Q: What is the target, and where does the binder sit on it?

A: The target is TssE from Neisseriaceae, a baseplate subunit of the type VI secretion system, or possibly one domain of it. The modelled site spans one face of a helix, the loop leading into it and a strand near the C-terminus.

Q: The target sequence is: MDAALYEKLTGFYSDGLPLDGLPDGFQLVRSVLDNIQRILNSRSGSLKHLPDYGIPDLSMVYKNLPSSAHDLRYFMRKTLLKYEPRLRNLDIRLTESKDNIMVLCYQLECEIENAGAVVIDTYFMPEGTVSVKRSRA

The binder is a nanobody, numbered sequentially rather than by an antibody scheme, and starts as: EVQLVESGGRLVRTGGSLRLSCAASGSISSIDVMGWFRQAPGKEREVVALIDLPINLLWHADFVKGRFTISRDNAKNTVYLQMNSLKPEDTAVYYCAAYIKSTRSWYWGQGTQVTVSS

Structure prediction before any mutation:
Amino acid sequence: MDAALYEKLTGFYSDGLPLDGLPDGFQLVRSVLDNIQRILNSRSGSLKHLPDYGIPDLSMVYKNLPSSAHDLRYFMRKTLLKYEPRLRNLDIRLTESKDNIMVLCYQLECEIENAGAVVIDTYFMPEGTVSVKRSRA
Amino acid sequence: EVQLVESGGRLVRTGGSLRLSCAASGSISSIDVMGWFRQAPGKEREVVALIDLPINLLWHADFVKGRFTISRDNAKNTVYLQMNSLKPEDTAVYYCAAYIKSTRSWYWGQGTQVTVSS
């Protein structure tokens, strides 16, 4: 969970430059996006102690399109803002996949505390995986 | 287990352009971050540009503001540094680096010399 701290403690003079030589902003954004991907690949209810961690099952989302696409946007916003506290703001827009209409795509406009705005694309694959990539713009 | 080979460093005039290449081989599927560092004589090594490969997150140091661009070839494990509007202050040995998150290990190339003449 606390990879940045652990890397600082163990990465000193390992195989060349120390890990703490990387820019703080790069590491922060990287950590936030990694956590977003982890949350979106989790299914709500799978953690007994955190029943709202993650999103609804994608098979149910696809079964109930188109209204479920808006419901998924709502659930994504709630779980991400709750479980990624470094997000100060999050806007989610449903977007169209250019190549495959069976893939749900959302654009996330993320405002990250002390790192500014980052726009990412999320691809919800029919097989159940979620891919996160930084948008070109 | 990762080998990095830089190429493209040479002498150029102020205002010129240069493209550096870094080819990775070995256990390349485990690489999380690649990037470019540089070291001028008598100075500390400094980070120039980084790319997080899984999420395609790019970063460039302020001192190269829009002059340098990191990129990659999707068909190869090759990372490039396009260097435009070169200045004498850019004179340094440029090192390619790769980071493997699972082992918390950095791998470094041998470096390629870039010299910018007045």

What are mutations judged on?

A: Every structure and effect here comes from a computed prediction of the complex, and none is measured.

Q: The first candidate has Ile55→Leu in CDR2 and Tyr99→Trp in CDR3. Ile55 rests on the target's Leu33 and pairs backbones with its Arg134, while Tyr99 has no consistent partner. Are these mutations likely to make the binder stickier?

A: Yes, likely far stickier, and both are carried forward. Leu55 keeps the old contacts and adds the target's Arg30, and Trp99 lies against the target's Leu17 and Pro18. The larger ring may give CDR3 a hold on the loop, though the two mutations share the credit.

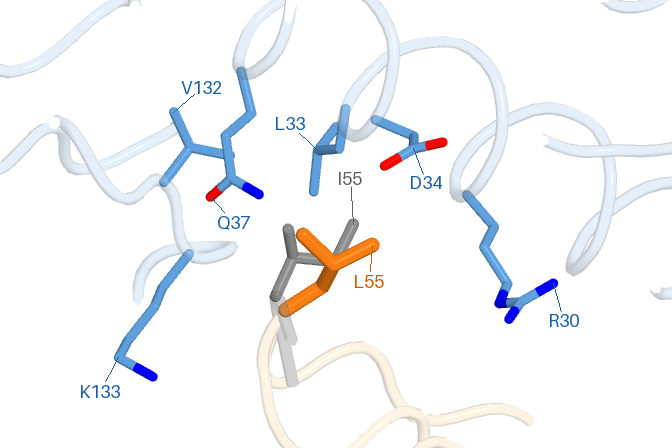
Ile55→Leu near the target's Arg30 and Leu33, with the old side chain gray, the new one orange and target residues blue. Here and below, any dashes link polar atoms that lie close in one sampled model; a bond that most other predictions lack is treated as absent in the text.

Q: The binder's Asp52 touches the target's Phe26 and forms a salt bridge with its Arg30. Does Asp52→Asn retain less predicted affinity than the best design so far?

A: Yes, far less, so Asp52 stays. The prediction cannot place this candidate reliably. Asparagine is nearly the same size as aspartate but neutral, which suggests that the charge facing Arg30 is what matters.

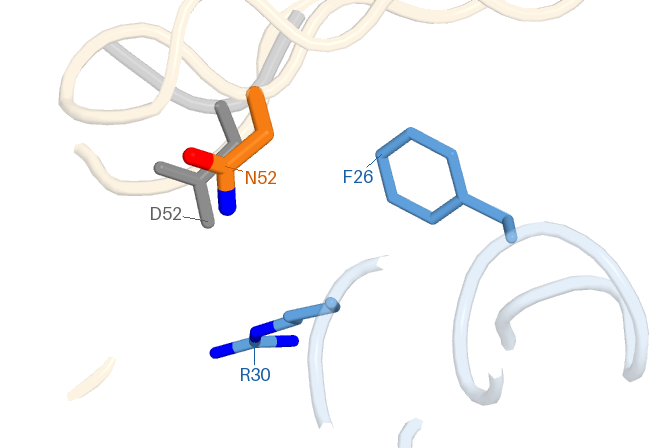
Asp52→Asn beside the target's Phe26 and Arg30.

Q: The binder's Val33 touches the target's Phe26, and Leu57 lies across Phe26, Val29 and Arg30 on the target helix. Is Val33→Trp with Leu57→Asp likely to harm binding?

A: Yes, it is likely very harmful, and neither is kept. No dependable binding arrangement emerges. Tryptophan may crowd Phe26, or aspartate may be costly to bury against nonpolar side chains, but this pair cannot separate those causes.

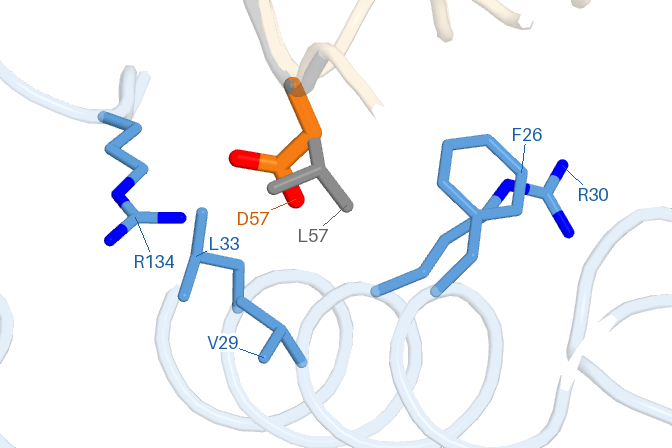
Leu57→Asp, laid onto the earlier design's pose, near the target's Phe26, Val29 and Arg30.

Q: The binder's Leu55 sits against the target's Arg30 and Leu33, with a backbone hydrogen bond to Arg134. Is Leu55→Asp likely to make the binder stickier?

A: No, likely far less sticky, so leucine remains. The complex is too uncertain to show new contacts. Despite the arginines nearby, this position probably needs a nonpolar side chain to cover Leu33.

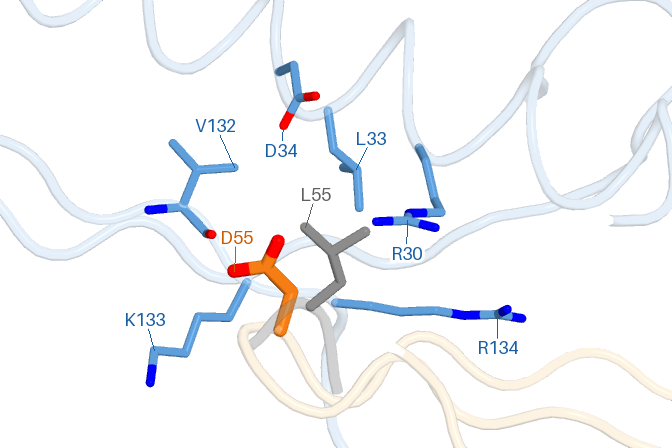
Leu55→Asp among the target's Arg30, Leu33, Asp34 and Arg134.

Q: Leu57→Asn alone replaces the binder side chain lying on the target's Phe26, Val29 and Arg30. Is this candidate expected to retain less affinity?

A: No, it is expected to retain about the same, and Leu57 is kept. Asn57 touches the target's Val29 and Leu33 and hydrogen-bonds to its Arg134. These contacts may make up for the lost packing, so the position need not be strictly hydrophobic.

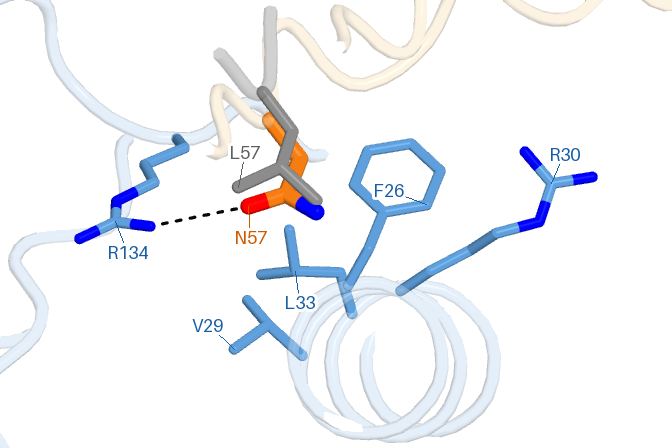
Leu57→Asn with the target's Val29, Leu33 and Arg134.

Q: The binder's Leu50 nestles against the target's Leu22, Pro23 and Phe26, while Arg104 only grazes the target's Phe12. Is Leu50→Lys with Arg104→Tyr likely to be harmful?

A: Yes, likely severely so, and both are dropped. The binder finds no convincing position on the target. Putting a charged lysine into a hydrophobic patch is a plausible cause, although a cost from Tyr104 cannot be excluded.

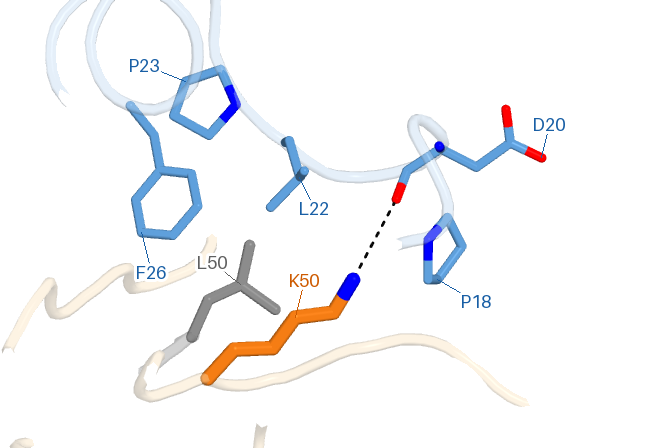
Leu50→Lys facing the target's Leu22, Pro23 and Phe26.

Q: Asp52→Tyr puts a ring where the binder's acid meets the target's Phe26 and Arg30. Is that likely to make it stickier?

A: No, likely much less sticky, and Asp52 stays. Tyr52 touches the target's Leu17, Phe26, Arg30 and Asp34, hydrogen-bonding to the last. The binder's Leu55 trades Arg30 for Asp34, and its Asn56 loses a hydrogen bond to the backbone of the target's Arg134. The wider contact apparently cannot repay the lost salt bridge and the disturbance to CDR2.

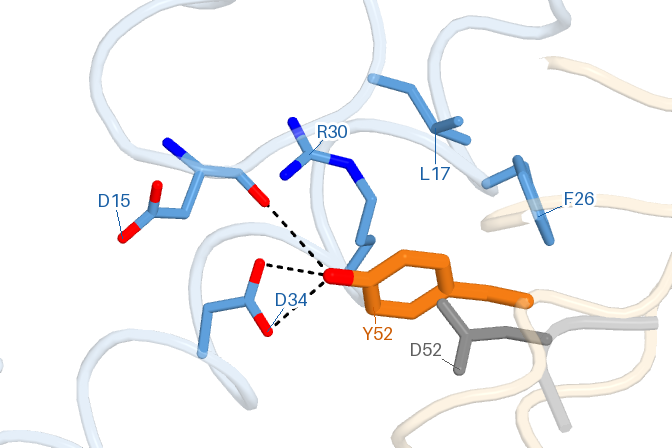
Asp52→Tyr with the target's Leu17, Phe26, Arg30 and Asp34.

Q: Asp52→Trp replaces that same partner of the target's Phe26 and Arg30. Does this candidate retain less modelled affinity?

A: Yes, much less, and it is set aside. There is no trustworthy structure to inspect. Bulk may add to the trouble, but the missing negative charge is what tryptophan shares with asparagine and tyrosine.

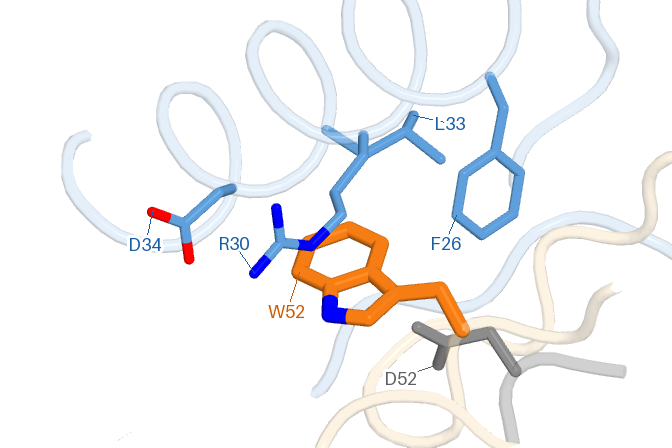
Asp52→Trp near the target's Phe26, Arg30 and Leu33.

Q: The binder's Asp32 now lies near a like charge, the target's Asp15, and Leu55 covers the target's Arg30 and Leu33. Is Asp32→Asn with the reversal Leu55→Ile likely to harm binding?

A: Yes, it is likely harmful, so neither is adopted. Asn32 just brushes Asp15, and Ile55 keeps leucine's partners, but the binder's Pro54 loses its backbone hydrogen bond to the target's Lys133. Isoleucine branches closer to the backbone and may nudge CDR2, though the loss could also come from Asn32.

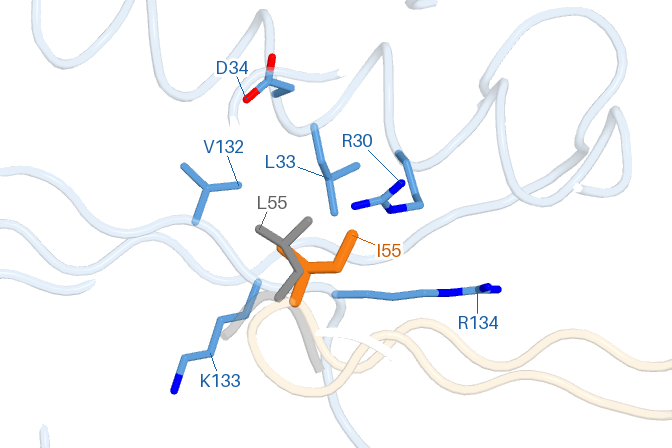
Leu55→Ile beside the target's Arg30, Leu33 and Lys133.

Q: In CDR3, Lys101 leans on the target's Asp15. Is the charge reversal Lys101→Asp likely to make the binder stickier?

A: Yes, likely stickier, and it joins the best design so far. Asp101 forms a salt bridge with the target's Arg30, and the binder shifts. Its Val33 gains the target's Leu22, while its Trp99 leaves Leu17 and picks up Asp20 and Gly21 on the target loop. Another acid beside Arg30 probably helps, perhaps along with the new seating.

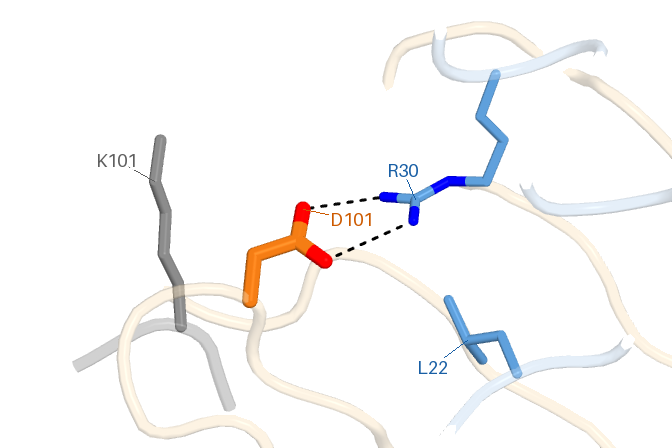
Lys101→Asp, with the old binder laid onto the new pose, near the target's Leu22 and Arg30.

Q: The binder's Leu50 now touches the target's Pro23 and Phe26, and Asn56 hardly reaches the target's Arg134 and Arg136. Does Leu50→Phe with Asn56→Arg retain less predicted affinity?

A: Yes, far less, and both are discarded. How this candidate would sit is unresolved. Phenylalanine may be too large for leucine's space, and Arg56 may be repelled by the target's arginines. Either could account for the loss.

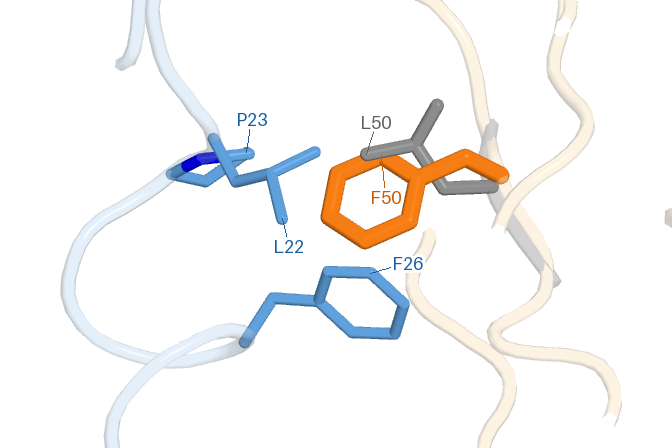
Leu50→Phe, laid onto the earlier design's pose, by the target's Leu22, Pro23 and Phe26.

Q: The binder's Trp106 rests on the target's Leu22 and hydrogen-bonds to the backbone of its Leu19 and Gly21. Is Trp106→Tyr likely to be harmful?

A: No, likely neutral, and Trp106 stays. Tyr106 lies against Leu19 and Gly21 and keeps the hydrogen bond to Gly21. Another aromatic side chain that can donate a hydrogen bond seems to serve this loop about as well.

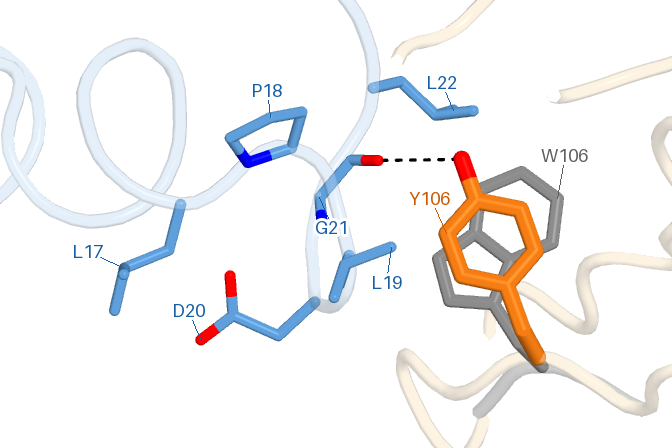
Trp106→Tyr along the target's Leu19, Gly21 and Leu22.

Q: Asn56→Asp changes a binder residue in only faint contact with the target's Arg134 and Arg136. Is it likely to make the binder stickier?

A: Yes, likely stickier, and it is carried forward. Asp56 forms salt bridges with both arginines, and also lies against Arg134 and makes a backbone hydrogen bond to it. The shape hardly changes, so the gain probably comes from matching the target's positive charge.

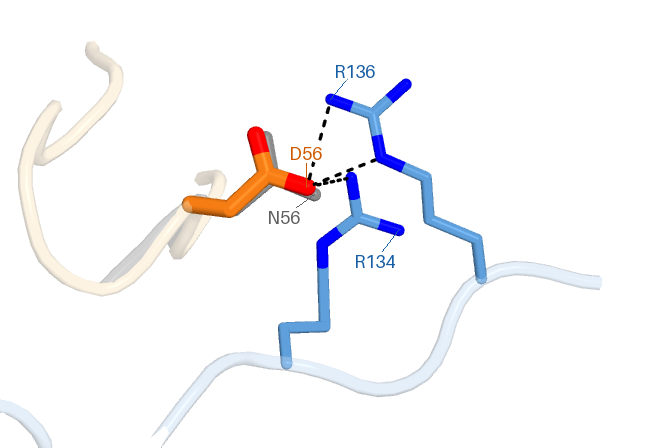
Asn56→Asp with the target's Arg134 and Arg136.

Q: The binder's Trp99 covers Asp20, Gly21 and Leu22 of the target, while Trp106 touches that Leu22 and bonds to the Gly21 backbone. Is Trp99→Ser with Trp106→Phe expected to retain less affinity?

A: Yes, it is predicted to retain far less, so both tryptophans stay. Ser99 has no lasting contact, and Phe106 keeps Leu22 but cannot make the hydrogen bond. The binder shifts, gaining contacts that include a salt bridge from its Asp32 to the target's Arg30, while its Val33, Asp52 and Asp56 each lose some contact. A looser hold on the target loop is the likely cause, though each mutation's share is unknown.

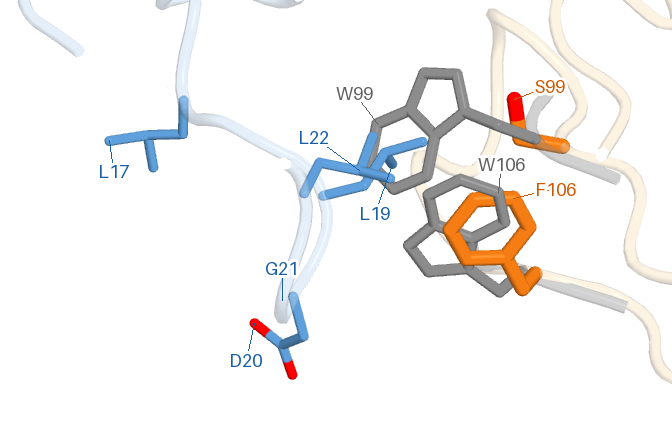
Trp99→Ser and Trp106→Phe beside the target's Asp20, Gly21 and Leu22.

Q: The binder's Asp52 pairs with the target's Arg30, and Asp56 with the target's Arg134 and Arg136. Is Asp52→Leu with Asp56→Asn likely to harm binding?

A: Yes, it is likely very harmful, and both acids are retained. The prediction settles on no clear complex. Losing the salt bridges is the probable reason, in line with the single mutations at each position.

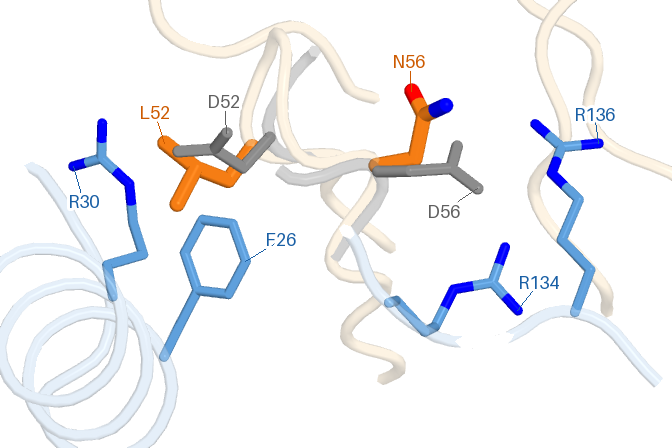
Asp52→Leu and Asp56→Asn, laid onto the earlier design's pose, with the target's Arg30, Arg134 and Arg136.

Q: The binder's Leu58 lies against the target's Arg134. Is Leu58→Glu likely to make the binder stickier?

A: No, likely about unchanged, and Leu58 stays. Glu58 only skims the target's Phe26 and Arg134. The binder's Leu57 gains contact with Arg134, but its Asp56 loses the salt bridge to that residue. The extra acid seems to rearrange contacts without adding an ion pair of its own.

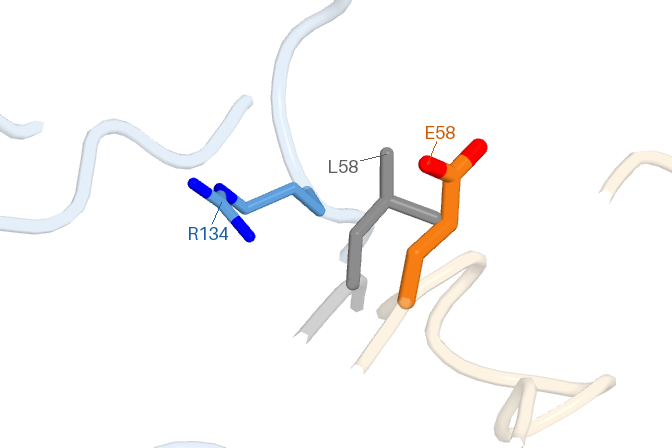
Leu58→Glu next to the target's Arg134.

Q: Which design comes out best overall?

A: It is the one with Ile55→Leu, Asn56→Asp, Tyr99→Trp and Lys101→Asp. It is predicted to bind far better than the starting nanobody, and its interface is modelled with confidence.

Its sequence is: EVQLVESGGRLVRTGGSLRLSCAASGSISSIDVMGWFRQAPGKEREVVALIDLPLDLLWHADFVKGRFTISRDNAKNTVYLQMNSLKPEDTAVYYCAAWIDSTRSWYWGQGTQVTVSS

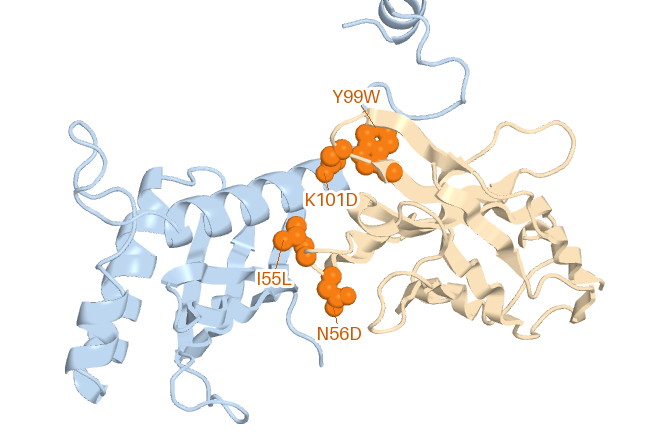
The whole final complex, with the target pale blue, the binder pale orange and the side chains that differ from the start as orange spheres.

Q: What does this target want from a binder?

A: The predictions favor acids placed directly against its arginines: binder Asp52 and Asp101 at the target's Arg30, and binder Asp56 at its Arg134 and Arg136. Around these they favor nonpolar packing. The binder's Val33, Leu50 and Trp59 cover the target patch of Leu22, Pro23 and Phe26, while its Leu55 covers the target's Leu33 and pairs backbones with the strand. Large aromatics at binder positions 99 and 106 hold the target loop.

There is some freedom, since the binder tolerates asparagine at 57, glutamate at 58 or tyrosine at 106, each without a predicted gain. The predictions argue most clearly against replacing Asp52 or putting an acid at 55. With less certainty, because the mutations come in pairs, they also disfavor lysine or phenylalanine at 50, arginine at 56, tryptophan at 33 with aspartate at 57, and giving up the ring at 99 together with the hydrogen bond at 106.